The target is a copper chaperone from Actinomycetes.

Target sequence: MDTLVLRVSGMSCGGCEQRIGAVLRRVEGVREVAADHTTGAVRVHVGSALLDRGVLAERLESAGYEVVEGTGR

Starting antibody Fv, numbered sequentially along each chain: VH: QVQLVESGGGVVRPGRSLRLSCAASGFTFSSSGMNWVRQAPGKGLEWVAYIFQSRNKKYYRDSVKGRFTISRDDSKNTLYLQMNSLRTEDTAVYYCARSVQLQGPDSGYVGFGLVWGLGTTVTVSS VL: DIVMTQSPLSLSVTPGEPASISCRSSQSLDEGDIPFDLDWYLQKPGHSPQLLIYLVSNRASGVPDRFSGSGSGTEYTLKISRVEAEDVGVYYCMQSLLFPLTFGQGTKLEIK

Computed backbone of the complex, before any changes:
Amino acid sequence: MDTLVLRVSGMSCGGCEQRIGAVLRRVEGVREVAADHTTGAVRVHVGSALLDRGVLAERLESAGYEVVEGTGR
Amino acid sequence: QVQLVESGGGVVRPGRSLRLSCAASGFTFSSSGMNWVRQAPGKGLEWVAYIFQSRNKKYYRDSVKGRFTISRDDSKNTLYLQMNSLRTEDTAVYYCARSVQLQGPDSGYVGFGLVWGLGTTVTVSS
Amino acid sequence: DIVMTQSPLSLSVTPGEPASISCRSSQSLDEGDIPFDLDWYLQKPGHSPQLLIYLVSNRASGVPDRFSGSGSGTEYTLKISRVEAEDVGVYYCMQSLLFPLTFGQGTKLEIK
């Protein structure tokens, strides 16, 4: 199990944390999501089904949250 | 008061180019994601493109990828759409639209809505 | 792409009577009980679209309480409890769950 960390802009409140969680949990292979609107950090615990950080970034950006950096693995 | 005023529309032949502009005021332009949405005569609404606040990331509907480029100049509070290789099916009113965050009840949810400009008409005909 | 399908596409209503417009999405727009962005817009004749309802059921600022939205999953409804002459125009649902953003085909509301 790997932990991926992305940083997003546009996350203004706790409601955004919940929306990000809901959006990412729809992606196959995602097990847990923790988002923090004060830092813009999104931590994603993934299983073996998902190995590509790019899928997570695309899903976040499709939901309106710009990914500004990420440190994968 | 939020205002979005589009310009640059006109009548052109297929294969030609046009550049649309959208002058924005009444909000912090640099912190808003921006859209172009079009409406062919007598038809429904069709999303065209989106640009994030940082200008690094852009999204397009498939039918315009490679032909249209969305861009922004935050120092001028202006959104652009460069439309190349125009086709007759690109004929439409083009709206500039600001993405806004909208607080749901109970503060547990955030929605996004669009605030629309006035539109500018593009006609592509031979 | 998420396909949004509206019905009816045209609606004639006697003033003072209710109206109902349905919108169906090709995939669920919520997760469990957490709603995603399903908006309703009204485009009055000769005007730009304006936001009526966001997050399925929340009225935008200045929208009269005769407008209400509901739904979940793939099925969403806009209701007008008493139609007035100023309500004429074309109503669109829109999803903003995923790019590309997509709209229903529109429902034209007319007064009988």
């Amino acid at each position: 199990m790997d932990t991926l960390v992305l940083r997003v802009s546009g996350m203004s409140c706790g409601g955004c944390e919940q929306r990000i969680g809901a959006v990412l949990r729809r992606v196959e292979g995602v097990r847990e999501v923790a988002a923090d609107h004060t830092t813009g950090a999104v931590r994603v615990h993934v299983g073996s089904a998902l190995l590509d950080r790019g899928v997570l970034a695309e899903r976040l950006e499709s939901a309106g949250y710009e990914v500004v950096e990420g440190t994968g693995r | 008061q939020v205002q979005l005023v589009e310009s640059g529309g006109g009548v052109v032949r297929p294969g030609r180019s046009l550049r649309l502009s959208c002058a924005a005021s009444g909000f912090t332009f640099s912190s808003s994601g921006m859209n172009w949405v079009r409406q062919a005569p007598g038809k429904g609404l069709e999303w065209v493109a989106y640009i994030f606040q940082s200008r690094n990331k852009k999204y397009y509907r498939d039918s315009v990828k490679g032909r249209f480029t969305i861009s922004r100049d935050d120092s001028k509070n202006t959104l652009y759409l460069q439309m190349n290789s125009l086709r007759t099916e690109d004929t439409a009113v083009y709206y500039c639209a600001r993405s806004v965050q909208l607080q749901g009840p109970d503060s547990g949810y955030v929605g996004f809505g669009l605030v629309w400009g006035l539109g500018t008409t593009v006609t592509v005909s031979s | 792409d998420i396909v949004m399908t509206q019905s009816p596409l045209s609606l004639s209503v006697t003033p003072g009577e209710p109206a109902s417009i349905s919108c169906r999405s090709s995939q669920s727009l919520d997760e469990g009980d957490i709603p995603f962005d399903l908006d309703w817009y009204l485009q009055k004749p000769g005007h730009s679209p304006q936001l009526l309802i966001y997050l399925v059921s929340n009225r935008a600022s200045g929208v009269p309480d005769r407008f209400s939205g509901s739904g979940s999953g793939t099925e969403y409804t806009l209701k007008i409890s008493r139609v007035e002459a100023e309500d004429v125009g074309v109503y669109y649902c829109m999803q903003s769950l995923l790019f590309p953003l997509t709209f229903g085909q529109g429902t034209k509301l007319e007064i009988k």

All structures and binding changes described here are computed predictions, not laboratory measurements.

Carrying light-chain p.Glu31Asp, the first candidate is predicted to attach to the target about as firmly as the starting design. The shorter CDR-L1 side chain stops resting against target Ala22 but keeps its salt bridge to target Arg25, which suggests that either acid can serve here. The starting sequence remains the working design.

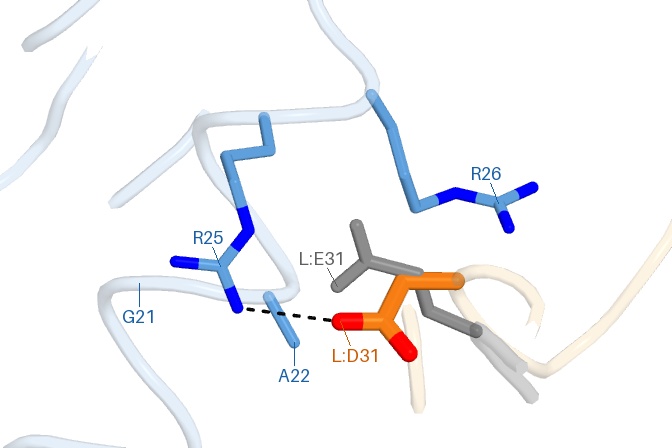
Light-chain p.Glu31Asp, with the old side chain in gray, the new one in orange, and target Gly21, Ala22, Arg25 and Arg26 in blue. Throughout, dashed lines are the polar contacts of just the one model drawn; the text counts only contacts that most of the models share.

In the presence of light-chain p.Asp30Ser and p.Phe36Leu, predicted binding is enhanced. Residue 30 hydrogen-bonds to target Arg26 through its backbone, before and after. Phe36 lies against target Arg19 and Ala22, whereas the smaller leucine only grazes target Ala22 and Arg26, and light-chain Ile34 now meets that alanine. This candidate alone cannot divide the credit, and both swaps enter the working design.

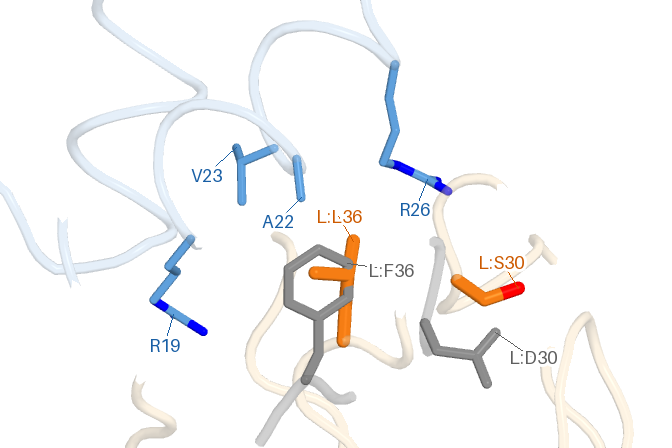
Light-chain p.Asp30Ser and p.Phe36Leu beside target Arg19, Ala22, Val23 and Arg26.

The computed effect of heavy-chain p.Gln53Pro on binding is positive. Either residue makes only glancing contact with target Glu66. Elsewhere, light-chain Leu97 gains a backbone hydrogen bond to target Arg19 and contact with target Val23, while heavy-chain Lys57 loses a hydrogen bond to the backbone of target Val67. Proline restricts the backbone and may hold CDR-H2 in a useful shape. The swap is kept.

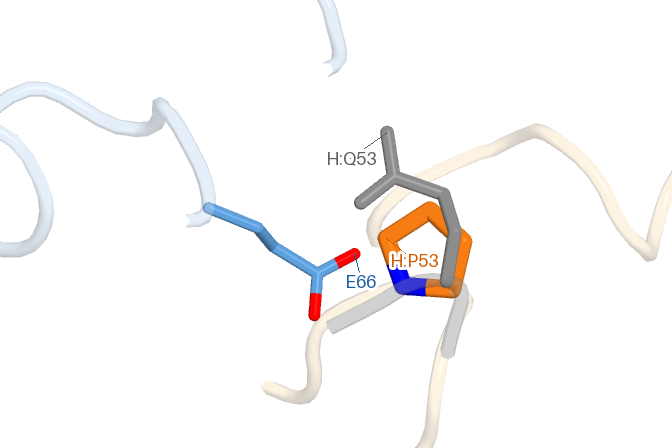
Heavy-chain p.Gln53Pro beside target Glu66.

Carrying heavy-chain p.Arg55Gly, the binder is expected to attach far more firmly. Neither residue touches the target consistently, so direct contacts do not explain the gain, though glycine may let CDR-H2 turn with less strain. Farther away, heavy-chain Tyr109 settles against target Arg19, heavy-chain Val110 forms a backbone-to-backbone hydrogen bond with target Gly15, and light-chain Gln27 hydrogen-bonds to target Arg26. The glycine joins the working design.

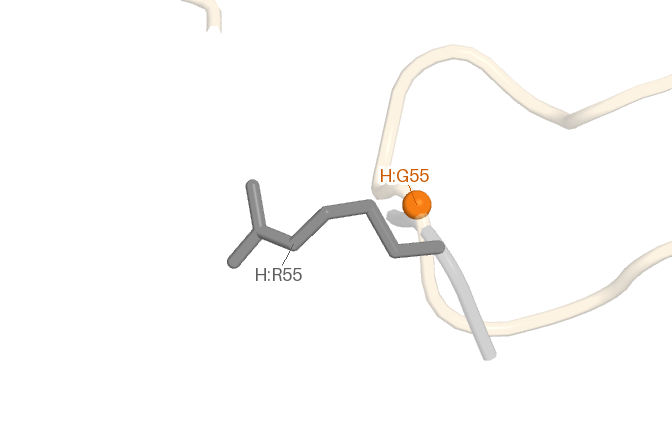
Heavy-chain p.Arg55Gly, with no target residue near enough to be drawn.

With light-chain p.Leu36Tyr present, modelled binding is diminished. Tyrosine presses against target Ala22, which leucine merely brushes, but heavy-chain Val110 loses its backbone bond to target Gly15 and light-chain Leu97 leaves target Val23. The ring seems to tighten a local contact at the expense of the wider fit. Leucine stays.

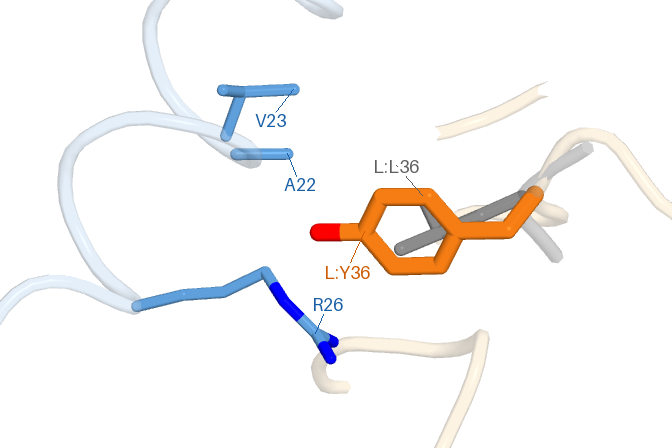
Light-chain p.Leu36Tyr beside target Ala22, Val23 and Arg26.

The predicted effect of heavy-chain p.Val110Tyr is strongly negative. In CDR-H3, valine nestles against target Cys13, Gly15 and Cys16 and bonds to the Gly15 backbone. Tyrosine keeps only the Cys13 contact, and light-chain Ser96 and Leu97 lose their backbone hydrogen bonds to target Arg19. The ring is probably too large for so close an approach, and the working design retains valine.

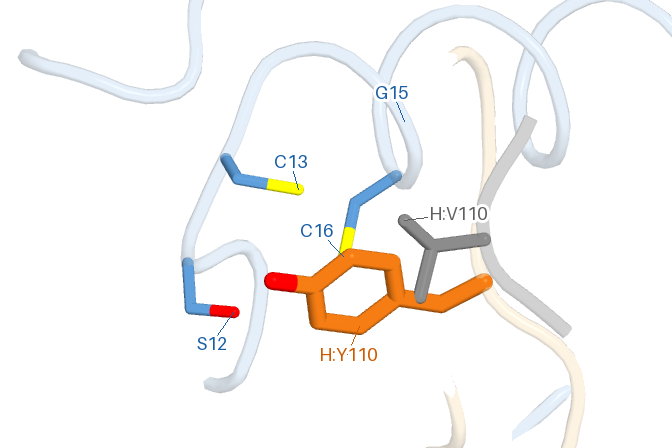
Heavy-chain p.Val110Tyr beside target Ser12, Cys13, Gly15 and Cys16.

Carrying heavy-chain p.Phe112Leu, the candidate is predicted to attach less firmly. Phenylalanine spans target Arg19 and Tyr65, whereas leucine reaches only the arginine. Nearby, heavy-chain Tyr109 slips off that arginine and heavy-chain Val110 loses its backbone bond. A broad aromatic face appears to brace this part of CDR-H3, and the swap is set aside.

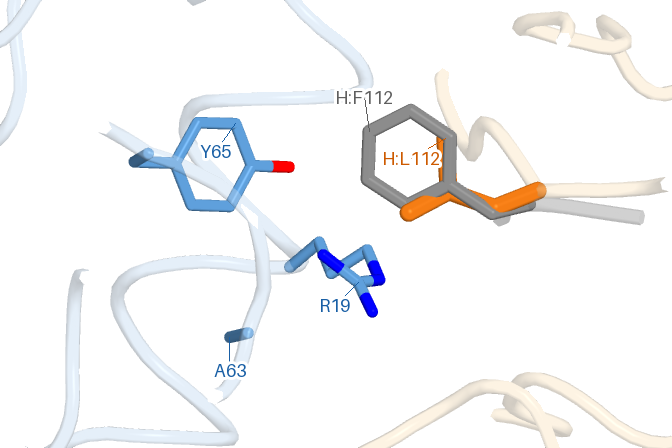
Heavy-chain p.Phe112Leu beside target Arg19, Ala63 and Tyr65.

In the presence of light-chain p.Leu98Asn, computed binding is diminished. This CDR-L3 leucine covers Arg59, Ser62 and Ala63 on a target helix, but asparagine sits against Ser62 alone. Because the side chains are similar in size, the loss of nonpolar surface is the likely cause. The working design is unchanged.

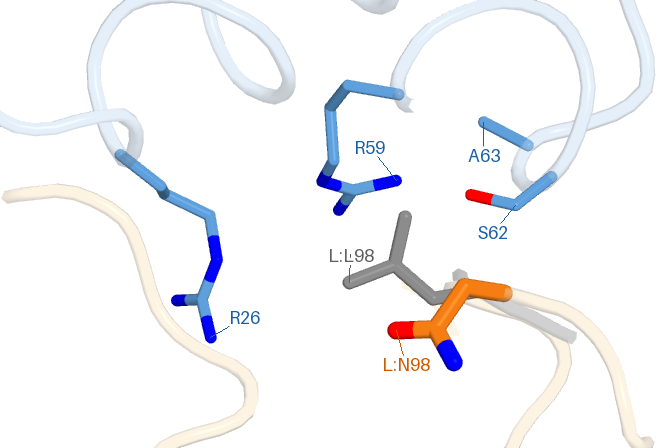
Light-chain p.Leu98Asn beside target Arg26, Arg59, Ser62 and Ala63.

The joint effect of light-chain p.Leu98Asn and p.Phe99His on predicted binding is strongly negative. Asn98 now scarcely reaches target Arg59 and Ser62. His99 preserves phenylalanine's packing and backbone bond with target Ser62 and even adds hydrogen bonding there. Yet the pair fares worse than the asparagine alone, suggesting that the new polar contacts do not repay the cost of shedding water. Neither swap is kept.

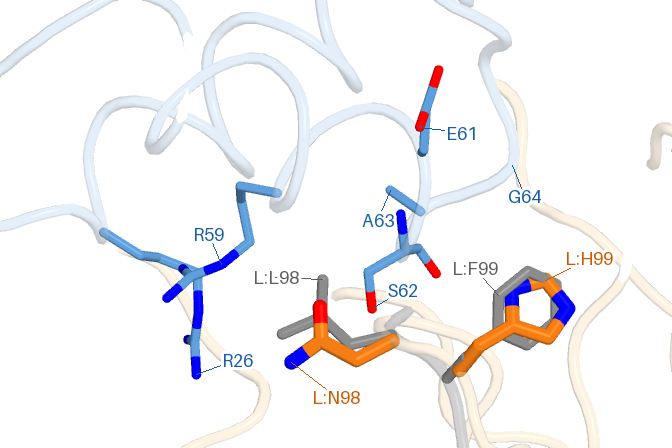
Light-chain p.Leu98Asn and p.Phe99His beside target residues including Arg59, Glu61, Ser62 and Ala63.

Carrying light-chain p.Leu36Phe, the binder is expected to attach less firmly. The original phenylalanine sits more closely on target Ala22 than leucine does but, as with tyrosine, the bond between heavy-chain Val110 and target Gly15 disappears. Light-chain Ser30 is still in place, so this comparison isolates a benefit of Leu36 in the working design, plausibly its smaller bulk. Leucine is retained.

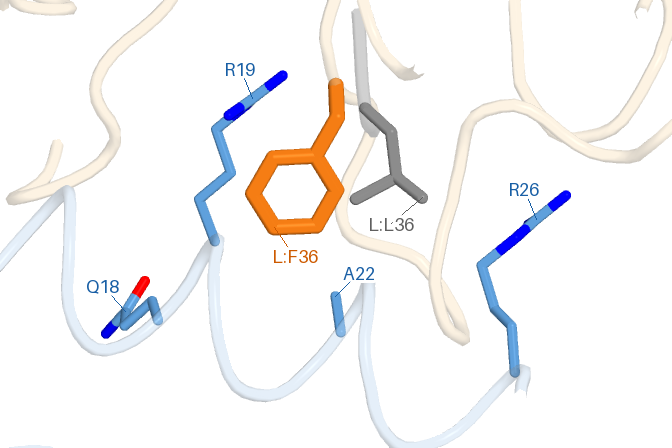
Light-chain p.Leu36Phe beside target Gln18, Arg19, Ala22 and Arg26.

With heavy-chain p.Val110Leu present, modelled binding is greatly diminished. Leucine still touches target Cys13, Gly15 and Cys16, but the backbone bond to Gly15 is gone, as are the contacts of heavy-chain Tyr109 and light-chain Leu97 with target Arg19. Taken with the tyrosine result, this implies that even modest extra bulk holds the backbones apart. Valine stays.

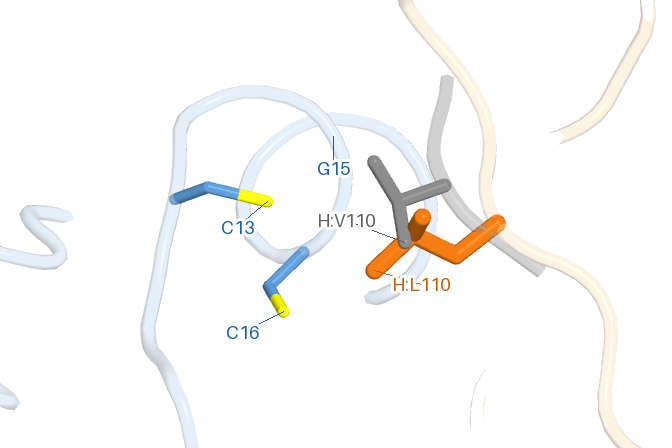
Heavy-chain p.Val110Leu beside target Cys13, Gly15 and Cys16.

The computed effect of light-chain p.Glu31Asp, now made in the current working design, is roughly neutral. Aspartate keeps both the contact with target Ala22 and the salt bridge to target Arg25, so the acid's length again seems to matter little. Glutamate remains.

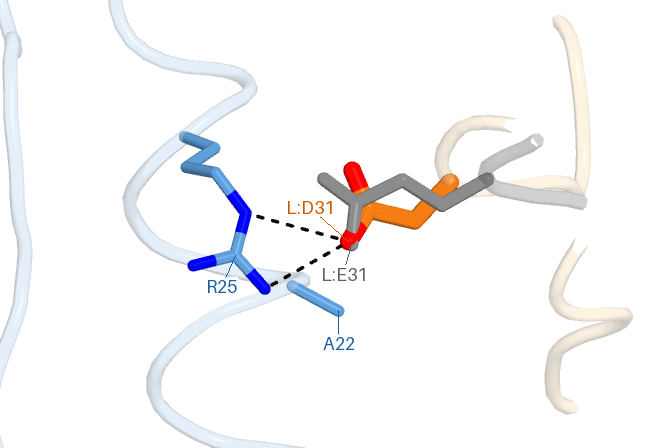
Light-chain p.Glu31Asp beside target Ala22 and Arg25.

Carrying light-chain p.Glu31Tyr and p.Phe99Gly, the candidate is predicted to attach far less firmly. Tyr31 lies against target Ala22 and Arg25 but cannot form glutamate's salt bridge. Gly99 keeps the backbone bond to target Ser62 but has no side chain to rest there, and light-chain Leu98 also loses hold of that serine. Either swap or both could be responsible, and neither is carried forward.

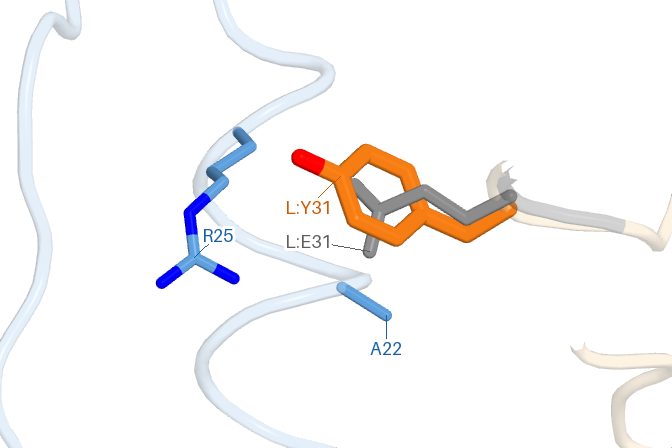
Light-chain p.Glu31Tyr beside target Ala22 and Arg25.

In the presence of light-chain p.Leu97Lys, predicted binding is diminished. Leucine contacts target Val23 and Arg26 while its backbone bonds to target Arg19. Lysine keeps only the Arg26 contact and makes a backbone bond to target Ser62 instead. It also puts a positive charge close to Arg26, so repulsion probably compounds the lost nonpolar packing. The swap is dropped.

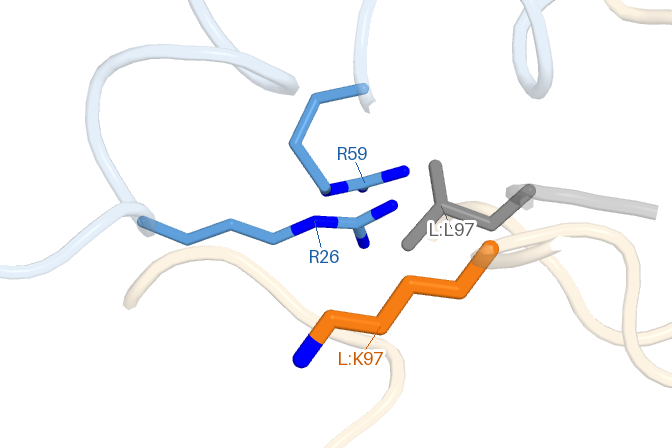
Light-chain p.Leu97Lys beside target Arg26 and Arg59, with the old binder superimposed on the new pose.

The combined effect of heavy-chain p.Asn56Arg and p.Lys57Phe on modelled binding is strongly negative. Arg56 forms a salt bridge with target Glu66, which asparagine hardly reaches. Phe57 still leans on Glu66 but forfeits lysine's salt bridge to target Glu61, and the light chain loses contacts with target Arg26 and Arg59. The new charge pair may be a poor substitute for the old, although the swaps cannot be judged separately. Neither is adopted.

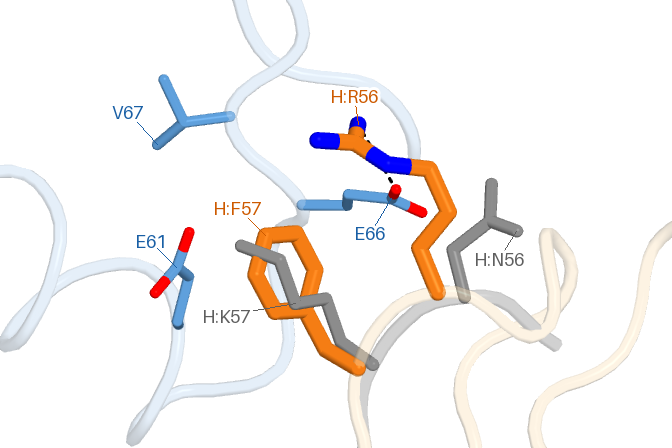
Heavy-chain p.Asn56Arg and p.Lys57Phe beside target Glu61, Glu66 and Val67.

The best design overall carries light-chain p.Asp30Ser and p.Phe36Leu with heavy-chain p.Gln53Pro and p.Arg55Gly. It is predicted, with a confidently modelled interface, to bind far better than the starting design.

Final sequence: VH: QVQLVESGGGVVRPGRSLRLSCAASGFTFSSSGMNWVRQAPGKGLEWVAYIFPSGNKKYYRDSVKGRFTISRDDSKNTLYLQMNSLRTEDTAVYYCARSVQLQGPDSGYVGFGLVWGLGTTVTVSS VL: DIVMTQSPLSLSVTPGEPASISCRSSQSLSEGDIPLDLDWYLQKPGHSPQLLIYLVSNRASGVPDRFSGSGSGTEYTLKISRVEAEDVGVYYCMQSLLFPLTFGQGTKLEIK

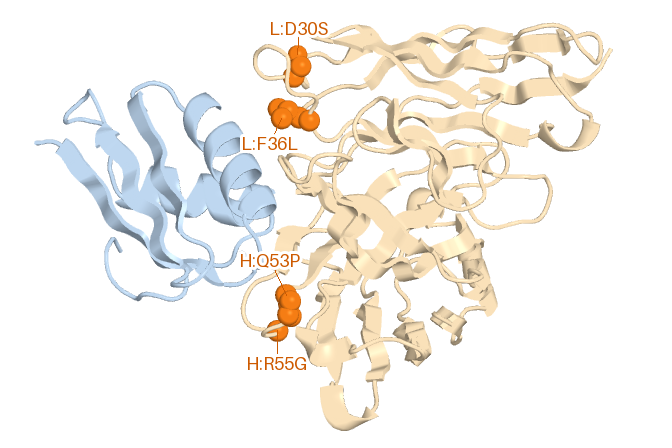
The final complex, with the target in pale blue, the binder in pale orange and the side chains that differ from the start as orange spheres.

In the heavy chain, the predictions favor a compact valine at 110 against target Cys13, Gly15 and Cys16, and an aromatic ring at 112 across target Arg19 and Tyr65. They also favor Pro53 and Gly55, probably for loop shape, in a CDR-H2 whose Phe52, Ser54 and positively charged Lys57 engage the acidic patch around target Glu61 and Glu66.

In the light chain, they favor nonpolar side chains at 97 and 98, and probably 99, against the target helices, with leucine at 36. Either acid at 31 can pair with target Arg25, while the unvaried Asp37 pairs with target Arg19. The predictions argue against extra bulk at heavy-chain 110, a ring at light-chain 36, a positive charge beside target Arg26, and trading the nonpolar packing of CDR-L3 for polar contacts.